# Tuning a nanobody against a MazEF toxin

The target is the mRNA-degrading endonuclease toxin of a MazEF toxin-antitoxin module from Actinomycetes.

Target sequence: MTKFARGQVWRADVPFNDEPAAGKYRPVVVIGISKFGNDEDGVLLVVPVTSFGDGGSPRNGDVVIDDHSQAGLKGRSWARARRLWGLSPRALDAQKGSTGTVSPEVMSAILTEVEKLF

Starting nanobody: QVQLVESGGGLVQPGRSLRLSCAASGYIDIYIRSAWYRQAPGKQRELVASIFVLGRTNYADSVKGRFTISRDNGKNTVYLQMNSLKPEDTAVYYCNVEPFDYWGQGTQVTVSS

Modelled complex:
């Protein structure tokens, strides 16, 4: 069984973030995965999450995560849908699991913005 | 690596129809954009049709009204229904999935009397 599911929030060492005040690990929302064989050989598709506490500011295409406690986030946050990135699932090995999930409404809004990239 | 496999190509007479299929050899959880491209000998590869995760579609002007892109819910299979085929539709047709940048090997479509 895959350990990752769409809508899950994980923390990752952040290749997408250009915000210098944030730490190494940032929340990311899982969009999906592609794999051949097992998850360790796959590509995990994510978008980064930011907040005022991380030194972030809103940008065009950001999606508000209103239900931040369900997502395992400390406060009001945004998914930066236009910073779509592929990660090795192994980039998340330092964690013991997902911190939470975003709502279906938030996930739909993320996908609306992501598809504009293509 | 996940590979896409196209099928359904062949030799047909003008005015006839073909249906192309594109299936993945592995697991793809989400297709943000699925597309069919074609390339005739000596020409650049061109976009034919695309379908996005939320259902929006786009078509090249040369195929509008004749071709339909679709996706099978639950099978992760992308189709191209090609009606009223013309000799200028002759090309190798390729399936593409984004953002993973997966491509198929192509399937030949030849429209000739």
């Amino acid at each position: 069984m895959t350990k990752f599911a769409r809508g899950q929030v994980w923390r990752a060492d952040v290749p997408f973030n250009d915000e210098p005040a944030a730490g190494k690990y940032r929340p990311v929302v899982v969009i999906g995965i592609s794999k051949f064989g097992n998850d360790e050989d796959g590509v995990l598709l994510v978008v980064p999450v930011t907040s005022f506490g991380d030194g972030g500011s809103p940008r065009n295409g950001d999606v508000v995560i209103d239900d931040h406690s369900q997502a395992g986030l400390k406060g009001r946050s945004w998914a930066r849908a236009r910073r779509l990135w592929g990660l090795s699932p192994r980039a998340l090995d330092a964690q013991k699991g997902s911190t939470g999930t975003v709502s279906p409404e938030v996930m739909s809004a993320i996908l609306t913005e992501v598809e504009k990239l293509f | 690596q996940v590979q896409l496999v196209e099928s359904g190509g062949g030799l047909v007479q003008p005015g006839r129809s073909l249906r192309l299929s594109c299936a993945a050899s592995g697991y793809i959880d989400i297709y943000i954009r699925s597309a069919w491209y074609r390339q005739a000998p000596g020409k650049q590869r061109e976009l034919v049709a695309s379908i996005f995760v939320l259902g929006r579609t786009n078509y090249a002007d040369s195929v509008k009204g004749r071709f339909t892109i679709s996706r099978d819910n639950g099978k992760n299979t992308v189709y191209l229904q090609m009606n009223s085929l013309k000799p200028e539709d002759t090309a190798v047709y390729y399936c593409n999935v984004e953002p993973f940048d997966y491509w198929g090997q192509g399937t030949q479509v030849t429209v000739s009397s």

The structures here are predictions, and every binding outcome is inferred from them rather than measured. Numbering runs sequentially along each chain, without an antibody scheme.

The nanobody's CDR1 loop lies along the target strand around Ile33, making backbone hydrogen bonds to Ile33 and Lys35, while its Asp29 forms a salt bridge with target Arg6. CDR2 rests on the target helix bearing Leu111 and Glu115. CDR3 covers target Ser34, Leu45 and Phe118. Each round swaps binder residues in the baseline, the best design so far.

## Around the target's C-terminal helix

Round 1 tries Ile32Leu in CDR1, where isoleucine packs against target Val114, Glu115 and Phe118. The variant is predicted to lose affinity. Leucine keeps Phe118 and reaches Leu45 but leaves the helix, and binder Arg33 and Phe52 lose Phe118. Isoleucine's branch close to the backbone probably fits this spot better.

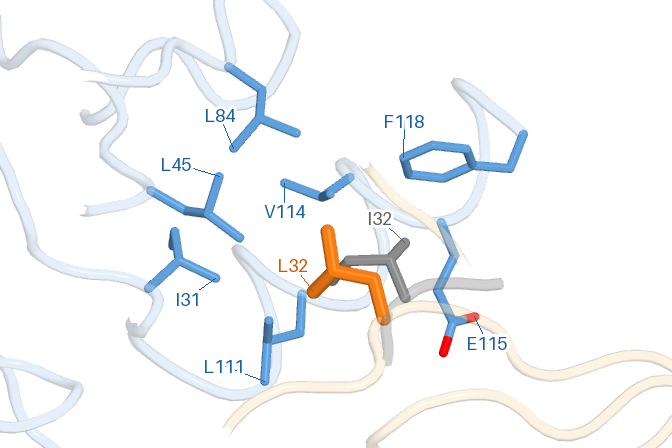
Ile32Leu near target Leu45, Val114, Glu115 and Phe118, with the old side chain gray, the new one orange and target residues blue. Throughout, dashed lines are the polar contacts of just the one model drawn; some don't hold up in repeat predictions, and the text doesn't count them.

Round 2 combines Leu54His and Phe100Gln. Leu54 touches target Leu111, Thr112 and Glu115, and Phe100 touches Ser34 and Leu45. Carrying both, the binder is predicted to interact far more weakly than the baseline. No reliable pose emerges, perhaps because two hydrophobic contacts turn polar at once.

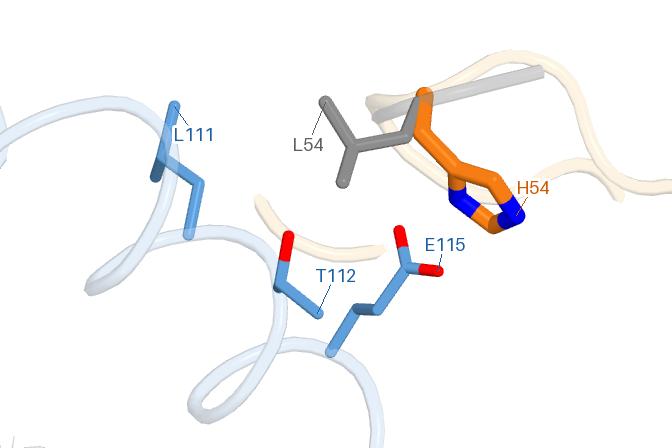
Leu54His, laid onto the earlier design's pose, beside target Leu111, Thr112 and Glu115.

Round 3 pairs Tyr31Ile, at a position with no steady target contact, with Leu54Met on that same helix patch. The computed binding call is a gain, and this becomes the baseline. Methionine keeps leucine's contacts, including a backbone hydrogen bond to Glu115. Position 31 stays off the target, and binder Arg56 loses its salt bridge to Glu115. Flexible methionine may settle more easily on the helix, but neither swap is tested alone.

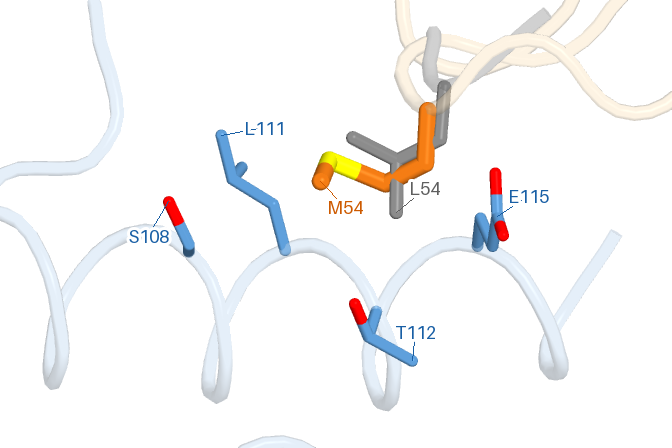
Leu54Met beside target Ser108, Leu111, Thr112 and Glu115.

Round 4 makes Ile32Leu, Met54Gly, Glu98Gly and Pro99Val. The first two residues touch the target helix, while Glu98 and Pro99 meet Phe118, and Pro99 also meets Leu45. In silico, affinity declines sharply. The binder has no dependable placement, plausibly because two glycines remove packing surface and loosen the loops.

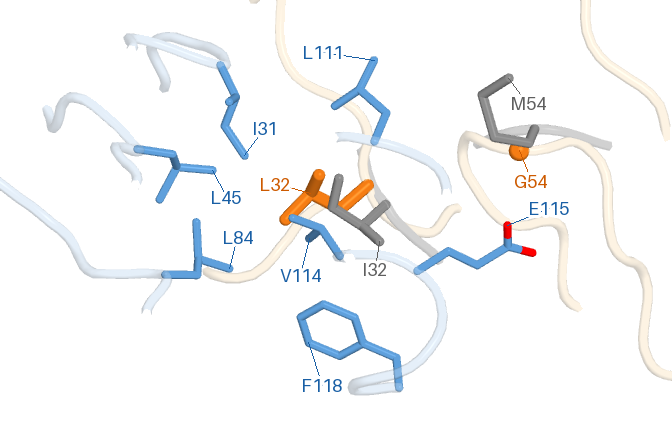
Ile32Leu and Met54Gly near target Leu111, Val114, Glu115 and Phe118.

Round 5 tests Tyr27Ala and Pro99Met. Tyr27 lies against target Ile33 and Lys35, and Pro99 against Leu45 and Phe118. The variant is expected to lose much of its affinity. Its pose is uncertain, and losing either the aromatic ring or proline's rigidity could be responsible.

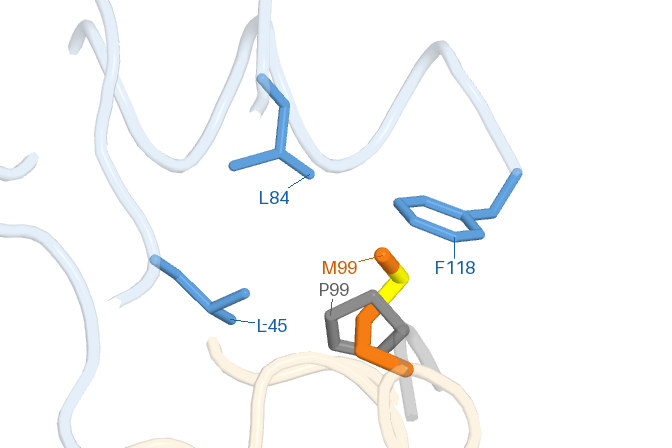
Pro99Met beside target Leu45, Leu84 and Phe118.

Round 6 combines Ile28Thr, where isoleucine only grazes target Ile33 and Ser34, with Ile32Leu at the helix. With these swaps, the modelled interaction is much weaker than the baseline's. No convincing pose forms. Ile32Leu alone cost less in an earlier background, so threonine may add to the damage.

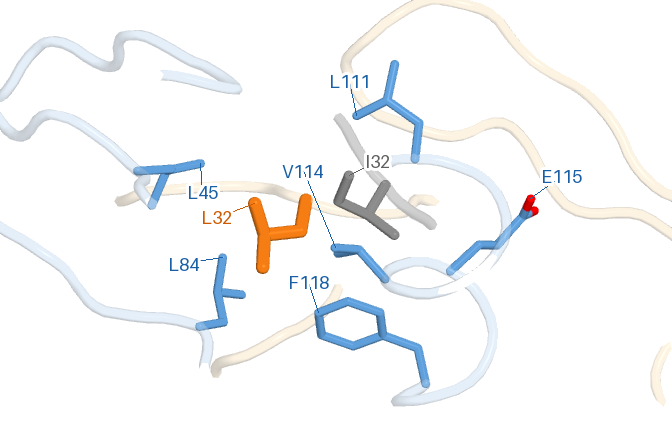
Ile32Leu among target Leu45, Val114, Glu115 and Phe118.

## CDR3 and target Ser34

Round 7 makes Tyr102Phe, at a tyrosine that hydrogen bonds to target Ser34. The predicted binding call is a loss. Phenylalanine packs against target Phe36 but lacks the hydroxyl, suggesting that the hydrogen bond is worth more than the new aromatic contact.

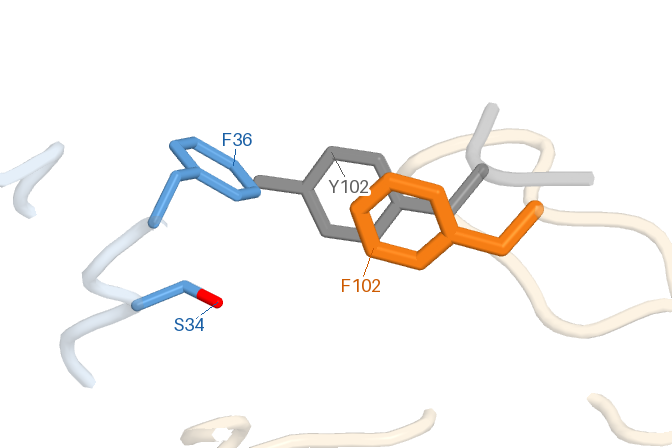
Tyr102Phe beside target Ser34 and Phe36.

Round 8 brings Phe52Tyr, Val53Asn, Glu98Gly and Phe100Ala. Phe52 touches target Glu115 and Phe118, Val53 touches Leu111, Glu98 touches Phe118, and Phe100 covers Ser34, Val43 and Leu45. Computed affinity falls far below the baseline's, and the binder finds no clear pose. Reduced hydrophobic cover is a likely cause, though no single swap can be blamed.

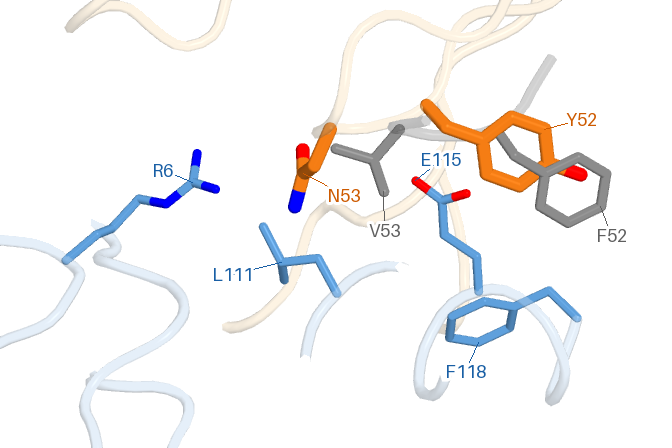
Phe52Tyr and Val53Asn near target Arg6, Leu111, Glu115 and Phe118.

## CDR1 along the target strand

Round 9 tries Asp29Pro. Asp29 hydrogen bonds through its backbone to target Arg6 and Ile33, bonds to Ile33's backbone through its side chain, and packs along Gly32 and Ile33. The variant is predicted to lose affinity heavily, with no trustworthy pose. Proline has neither a backbone NH nor a carboxylate, so it probably cannot sustain this network.

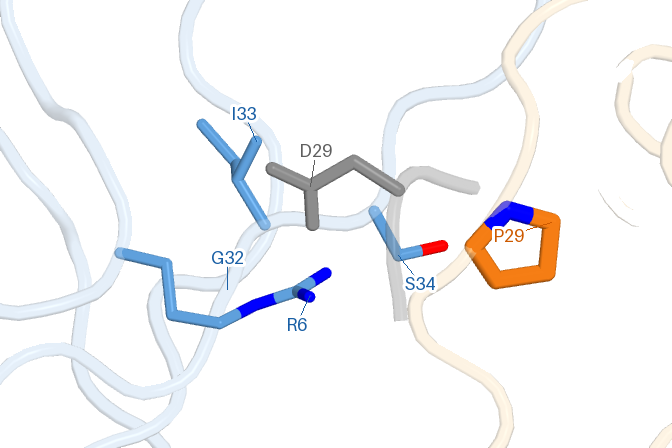
Asp29Pro, overlaid on the earlier design's pose, beside target Arg6, Gly32, Ile33 and Ser34.

Round 10 pairs Gly26Val, where glycine just brushes target Lys35, with Asp29Gly in the same network. Carrying these, the binder is expected to hold the target more weakly. Val26 makes no lasting contact, Gly29 only skims Ile33 and Ser34, and binder Tyr27 releases Lys35. Aspartate seems to help keep this stretch aligned with the strand.

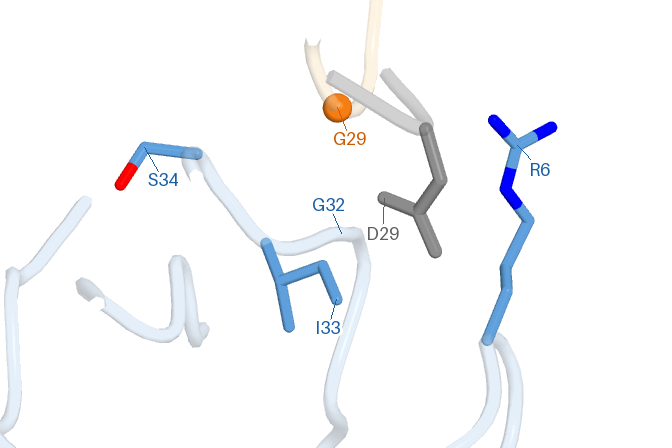
Asp29Gly beside target Arg6, Gly32, Ile33 and Ser34.

Round 11 makes Ile30Leu, Val53Ala, Met54Leu and Pro99Val. Ile30 touches target Arg6, Ile31 and Gly32, Val53 and Met54 rest on the helix, and Pro99 meets Leu45 and Phe118. The computed call is a large loss. Leu30 trades target Ile31 for Leu111, while Ala53 leaves Leu111 and makes a backbone hydrogen bond to Glu115. Leu54 and Val99 keep their predecessors' partners. These modest shifts do not explain so large a drop.

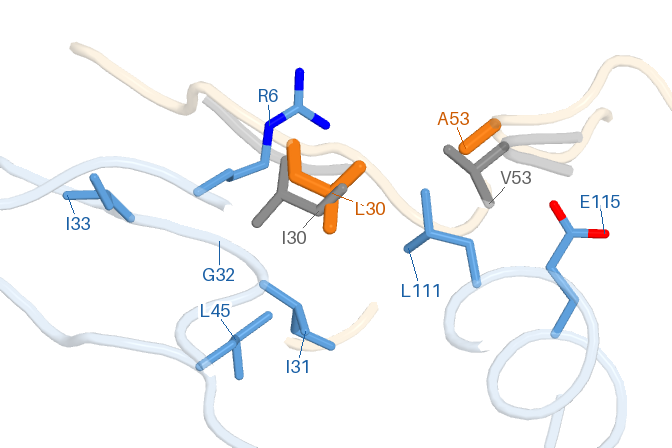
Ile30Leu and Val53Ala near target Arg6, Ile31, Gly32, Leu111 and Glu115.

Round 12 combines Asp29Ile, at the hydrogen bonds to target Arg6 and Ile33, with Pro99Phe, at Leu45 and Phe118. In silico, affinity drops steeply and the pose becomes unreliable. Like proline and glycine, isoleucine offers no side-chain hydrogen bond at position 29, which may account for part of the loss.

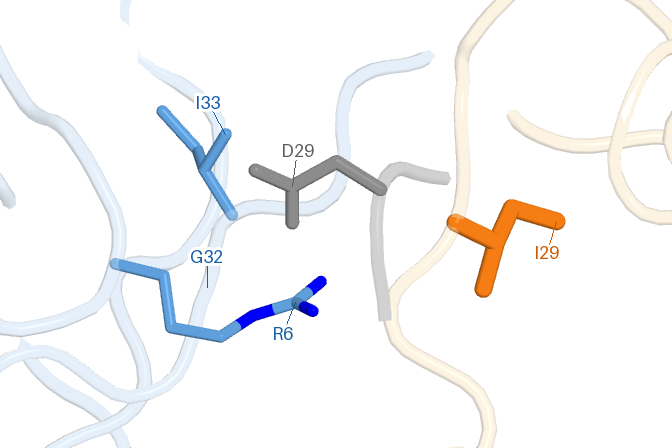
Asp29Ile, placed on the earlier design's pose, beside target Arg6, Gly32 and Ile33.

Round 13 tests Ile30Val alone, where isoleucine touches target Arg6, Ile31 and Gly32. The variant is predicted to gain affinity and becomes the baseline. Valine packs against target Gly32, Ile33, Ser34 and Leu45, and binder Tyr27 picks up Thr2. One carbon fewer probably lets the loop nestle against the strand.

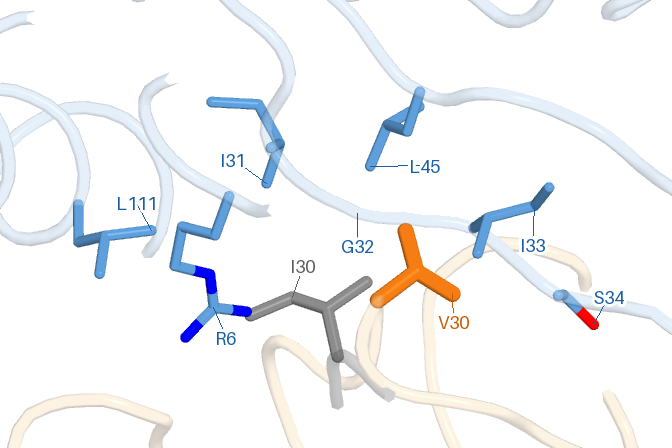
Ile30Val among target Arg6, Ile31, Gly32, Ile33, Ser34 and Leu45.

## CDR2 and target Glu115

Round 14 makes Val30Ile at the strand, along with Phe52Gly, Val53Ile and Met54Leu. Phe52 covers target Glu115 and Phe118, Val53 touches Leu111, and Met54 touches Ser108, Leu111 and Glu115. The resulting interaction is predicted to be far weaker. Gly52 hardly reaches Glu115, Leu54 shifts its packing to Thr112, and Ile53 keeps Leu111 while adding Glu115. Undoing round 13 and removing the side chain at 52 probably both hurt.

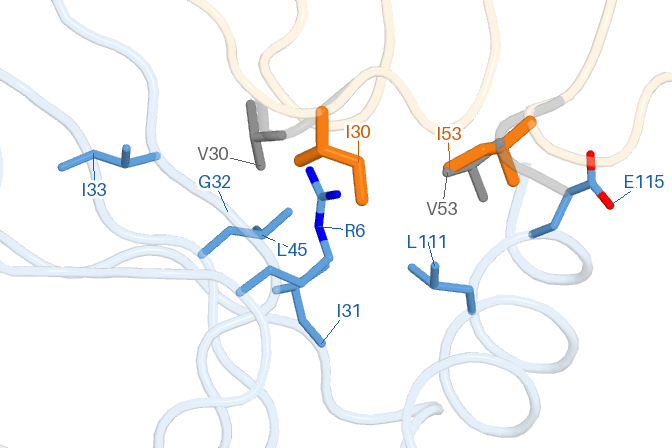
Val30Ile and Val53Ile near target Ile31, Gly32, Leu45, Leu111 and Glu115.

Round 15 brings Ile28Val, Phe52Lys, Val53Ile and Glu98Gln. Ile28 now touches target Ser34, Phe52 covers Glu115 and Phe118, Val53 meets Leu111, and Glu98 meets Phe118. The modelled binding call is a gain, and all four carry forward. Lys52 gives up Phe118 but packs along Glu115 and hydrogen bonds to its backbone, while the other three keep their partners. Adding a positive charge and removing a negative one may suit the area around acidic Glu115, though the credit belongs to the set.

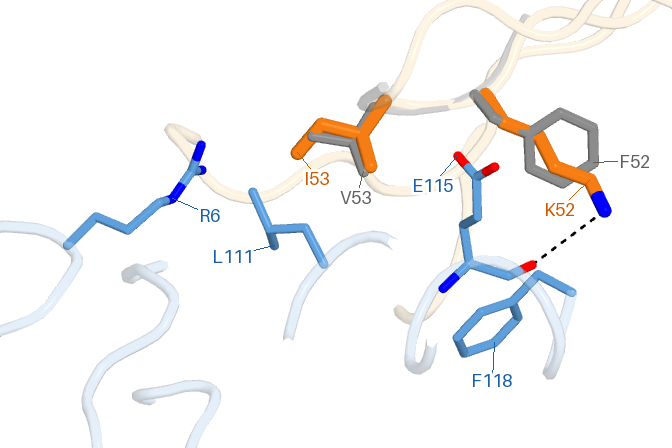
Phe52Lys and Val53Ile near target Arg6, Leu111, Glu115 and Phe118.

Round 16 pairs Ile53Leu, at target Leu111, with Gly55Lys, where glycine makes glancing contact with Glu115. Computed affinity declines greatly. Leu53 exchanges its Leu111 packing for a backbone hydrogen bond to Glu115, as alanine did, and Lys55 finds no steady partner. The loop may need a beta-branched residue at 53, glycine's flexibility at 55, or both.

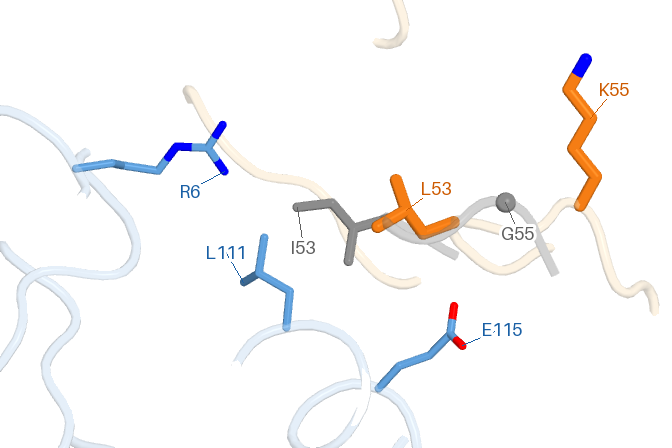
Ile53Leu and Gly55Lys near target Arg6, Leu111 and Glu115.

Round 17 tries Lys52Arg and Pro99Phe. Lys52 bonds to the backbone of target Glu115, and Pro99 sits on Leu45 and Phe118. The variant is expected to lose affinity. Arginine's hydrogen bond goes to Phe118's backbone instead, and Phe99 adds Leu84. That extra packing may not repay the loss of proline's constraint on CDR3.

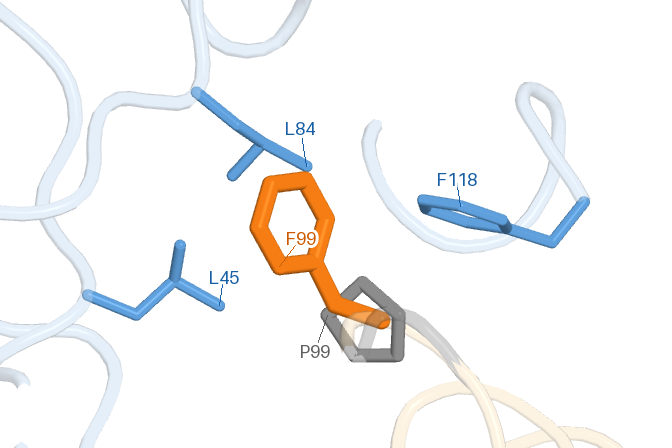
Pro99Phe beside target Leu45, Leu84 and Phe118.

## The flanks of CDR1

Round 18 combines Tyr27Val and Val28Asn. Tyr27 packs against target Thr2, Ile33 and Lys35 and shares a backbone hydrogen bond with Lys35, while Val28 touches Ser34. Carrying both swaps, the binder forms a weaker predicted interaction. Val27 has no stable contact and Asn28 only brushes the target. Binder Asp29 shifts toward Ser34 and Lys35, and Val30 now pairs with Ile33's backbone, suggesting that the loop slips along the strand.

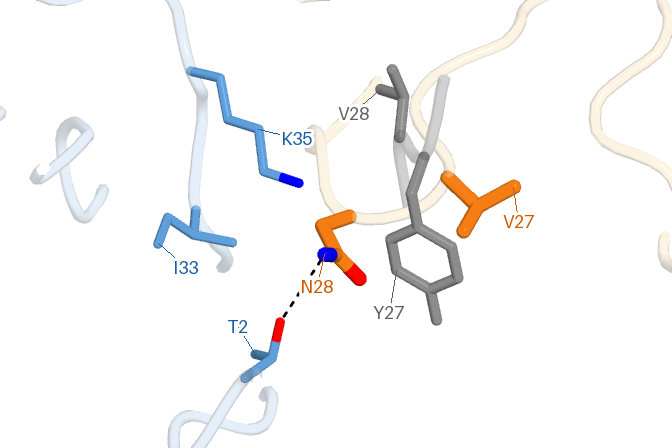
Tyr27Val and Val28Asn near target Thr2, Ile33 and Lys35, with the old binder laid onto the new pose.

Round 19 makes Ile32Ala, at target Val114, Glu115 and Phe118, and Tyr102His, at the hydrogen bond to Ser34. The predicted call is a large loss, with no settled pose. Alanine is probably too small to fill isoleucine's place, and histidine may not reach as far as tyrosine's hydroxyl.

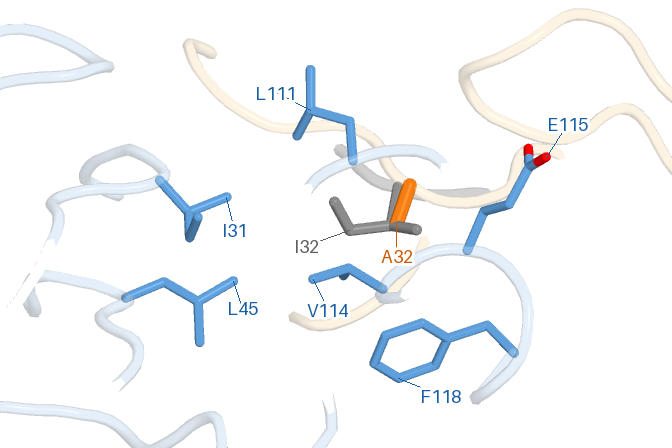
Ile32Ala among target Leu45, Leu111, Val114, Glu115 and Phe118.

## What this target wants

The best design is the baseline from round 15. It carries Ile28Val, Ile30Val, Tyr31Ile, Phe52Lys, Val53Ile, Leu54Met and Glu98Gln, has a confidently modelled interface, and is predicted to bind far better than the start.

Final nanobody: QVQLVESGGGLVQPGRSLRLSCAASGYVDVIIRSAWYRQAPGKQRELVASIKIMGRTNYADSVKGRFTISRDNGKNTVYLQMNSLKPEDTAVYYCNVQPFDYWGQGTQVTVSS

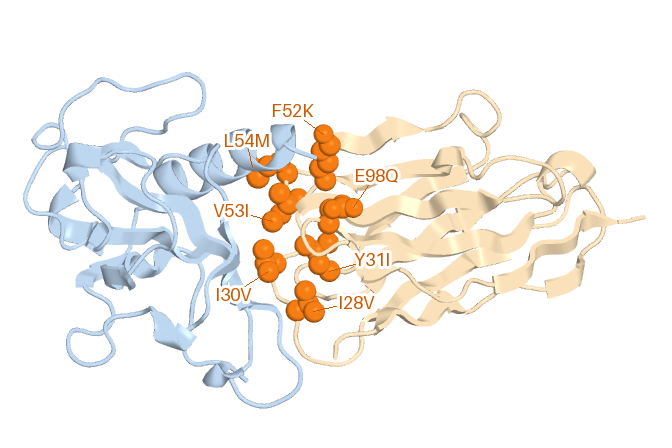
The final complex, with the target pale blue, the binder pale orange and side chains that differ from the start as orange spheres.

Along the target strand, the predictions favor a CDR1 held by Asp29's hydrogen bonds to Arg6 and Ile33, with aromatic Tyr27 against Lys35 and a small, branched valine at 30. At the helix they favor isoleucine at 32 against Val114 and Phe118, valine or isoleucine at 53 on Leu111, and methionine at 54, with Lys52 reaching Glu115's backbone. In CDR3 they favor rigid Pro99 over Leu45 and Phe118, bulky hydrophobic Phe100, and Tyr102's hydroxyl for Ser34.

Support is firmest at binder positions 29, 30, 32 and 102, where swaps were tested alone. The predictions argue against replacing Asp29 or Pro99, cutting packing side chains down to glycine or alanine, and treating leucine as interchangeable with isoleucine.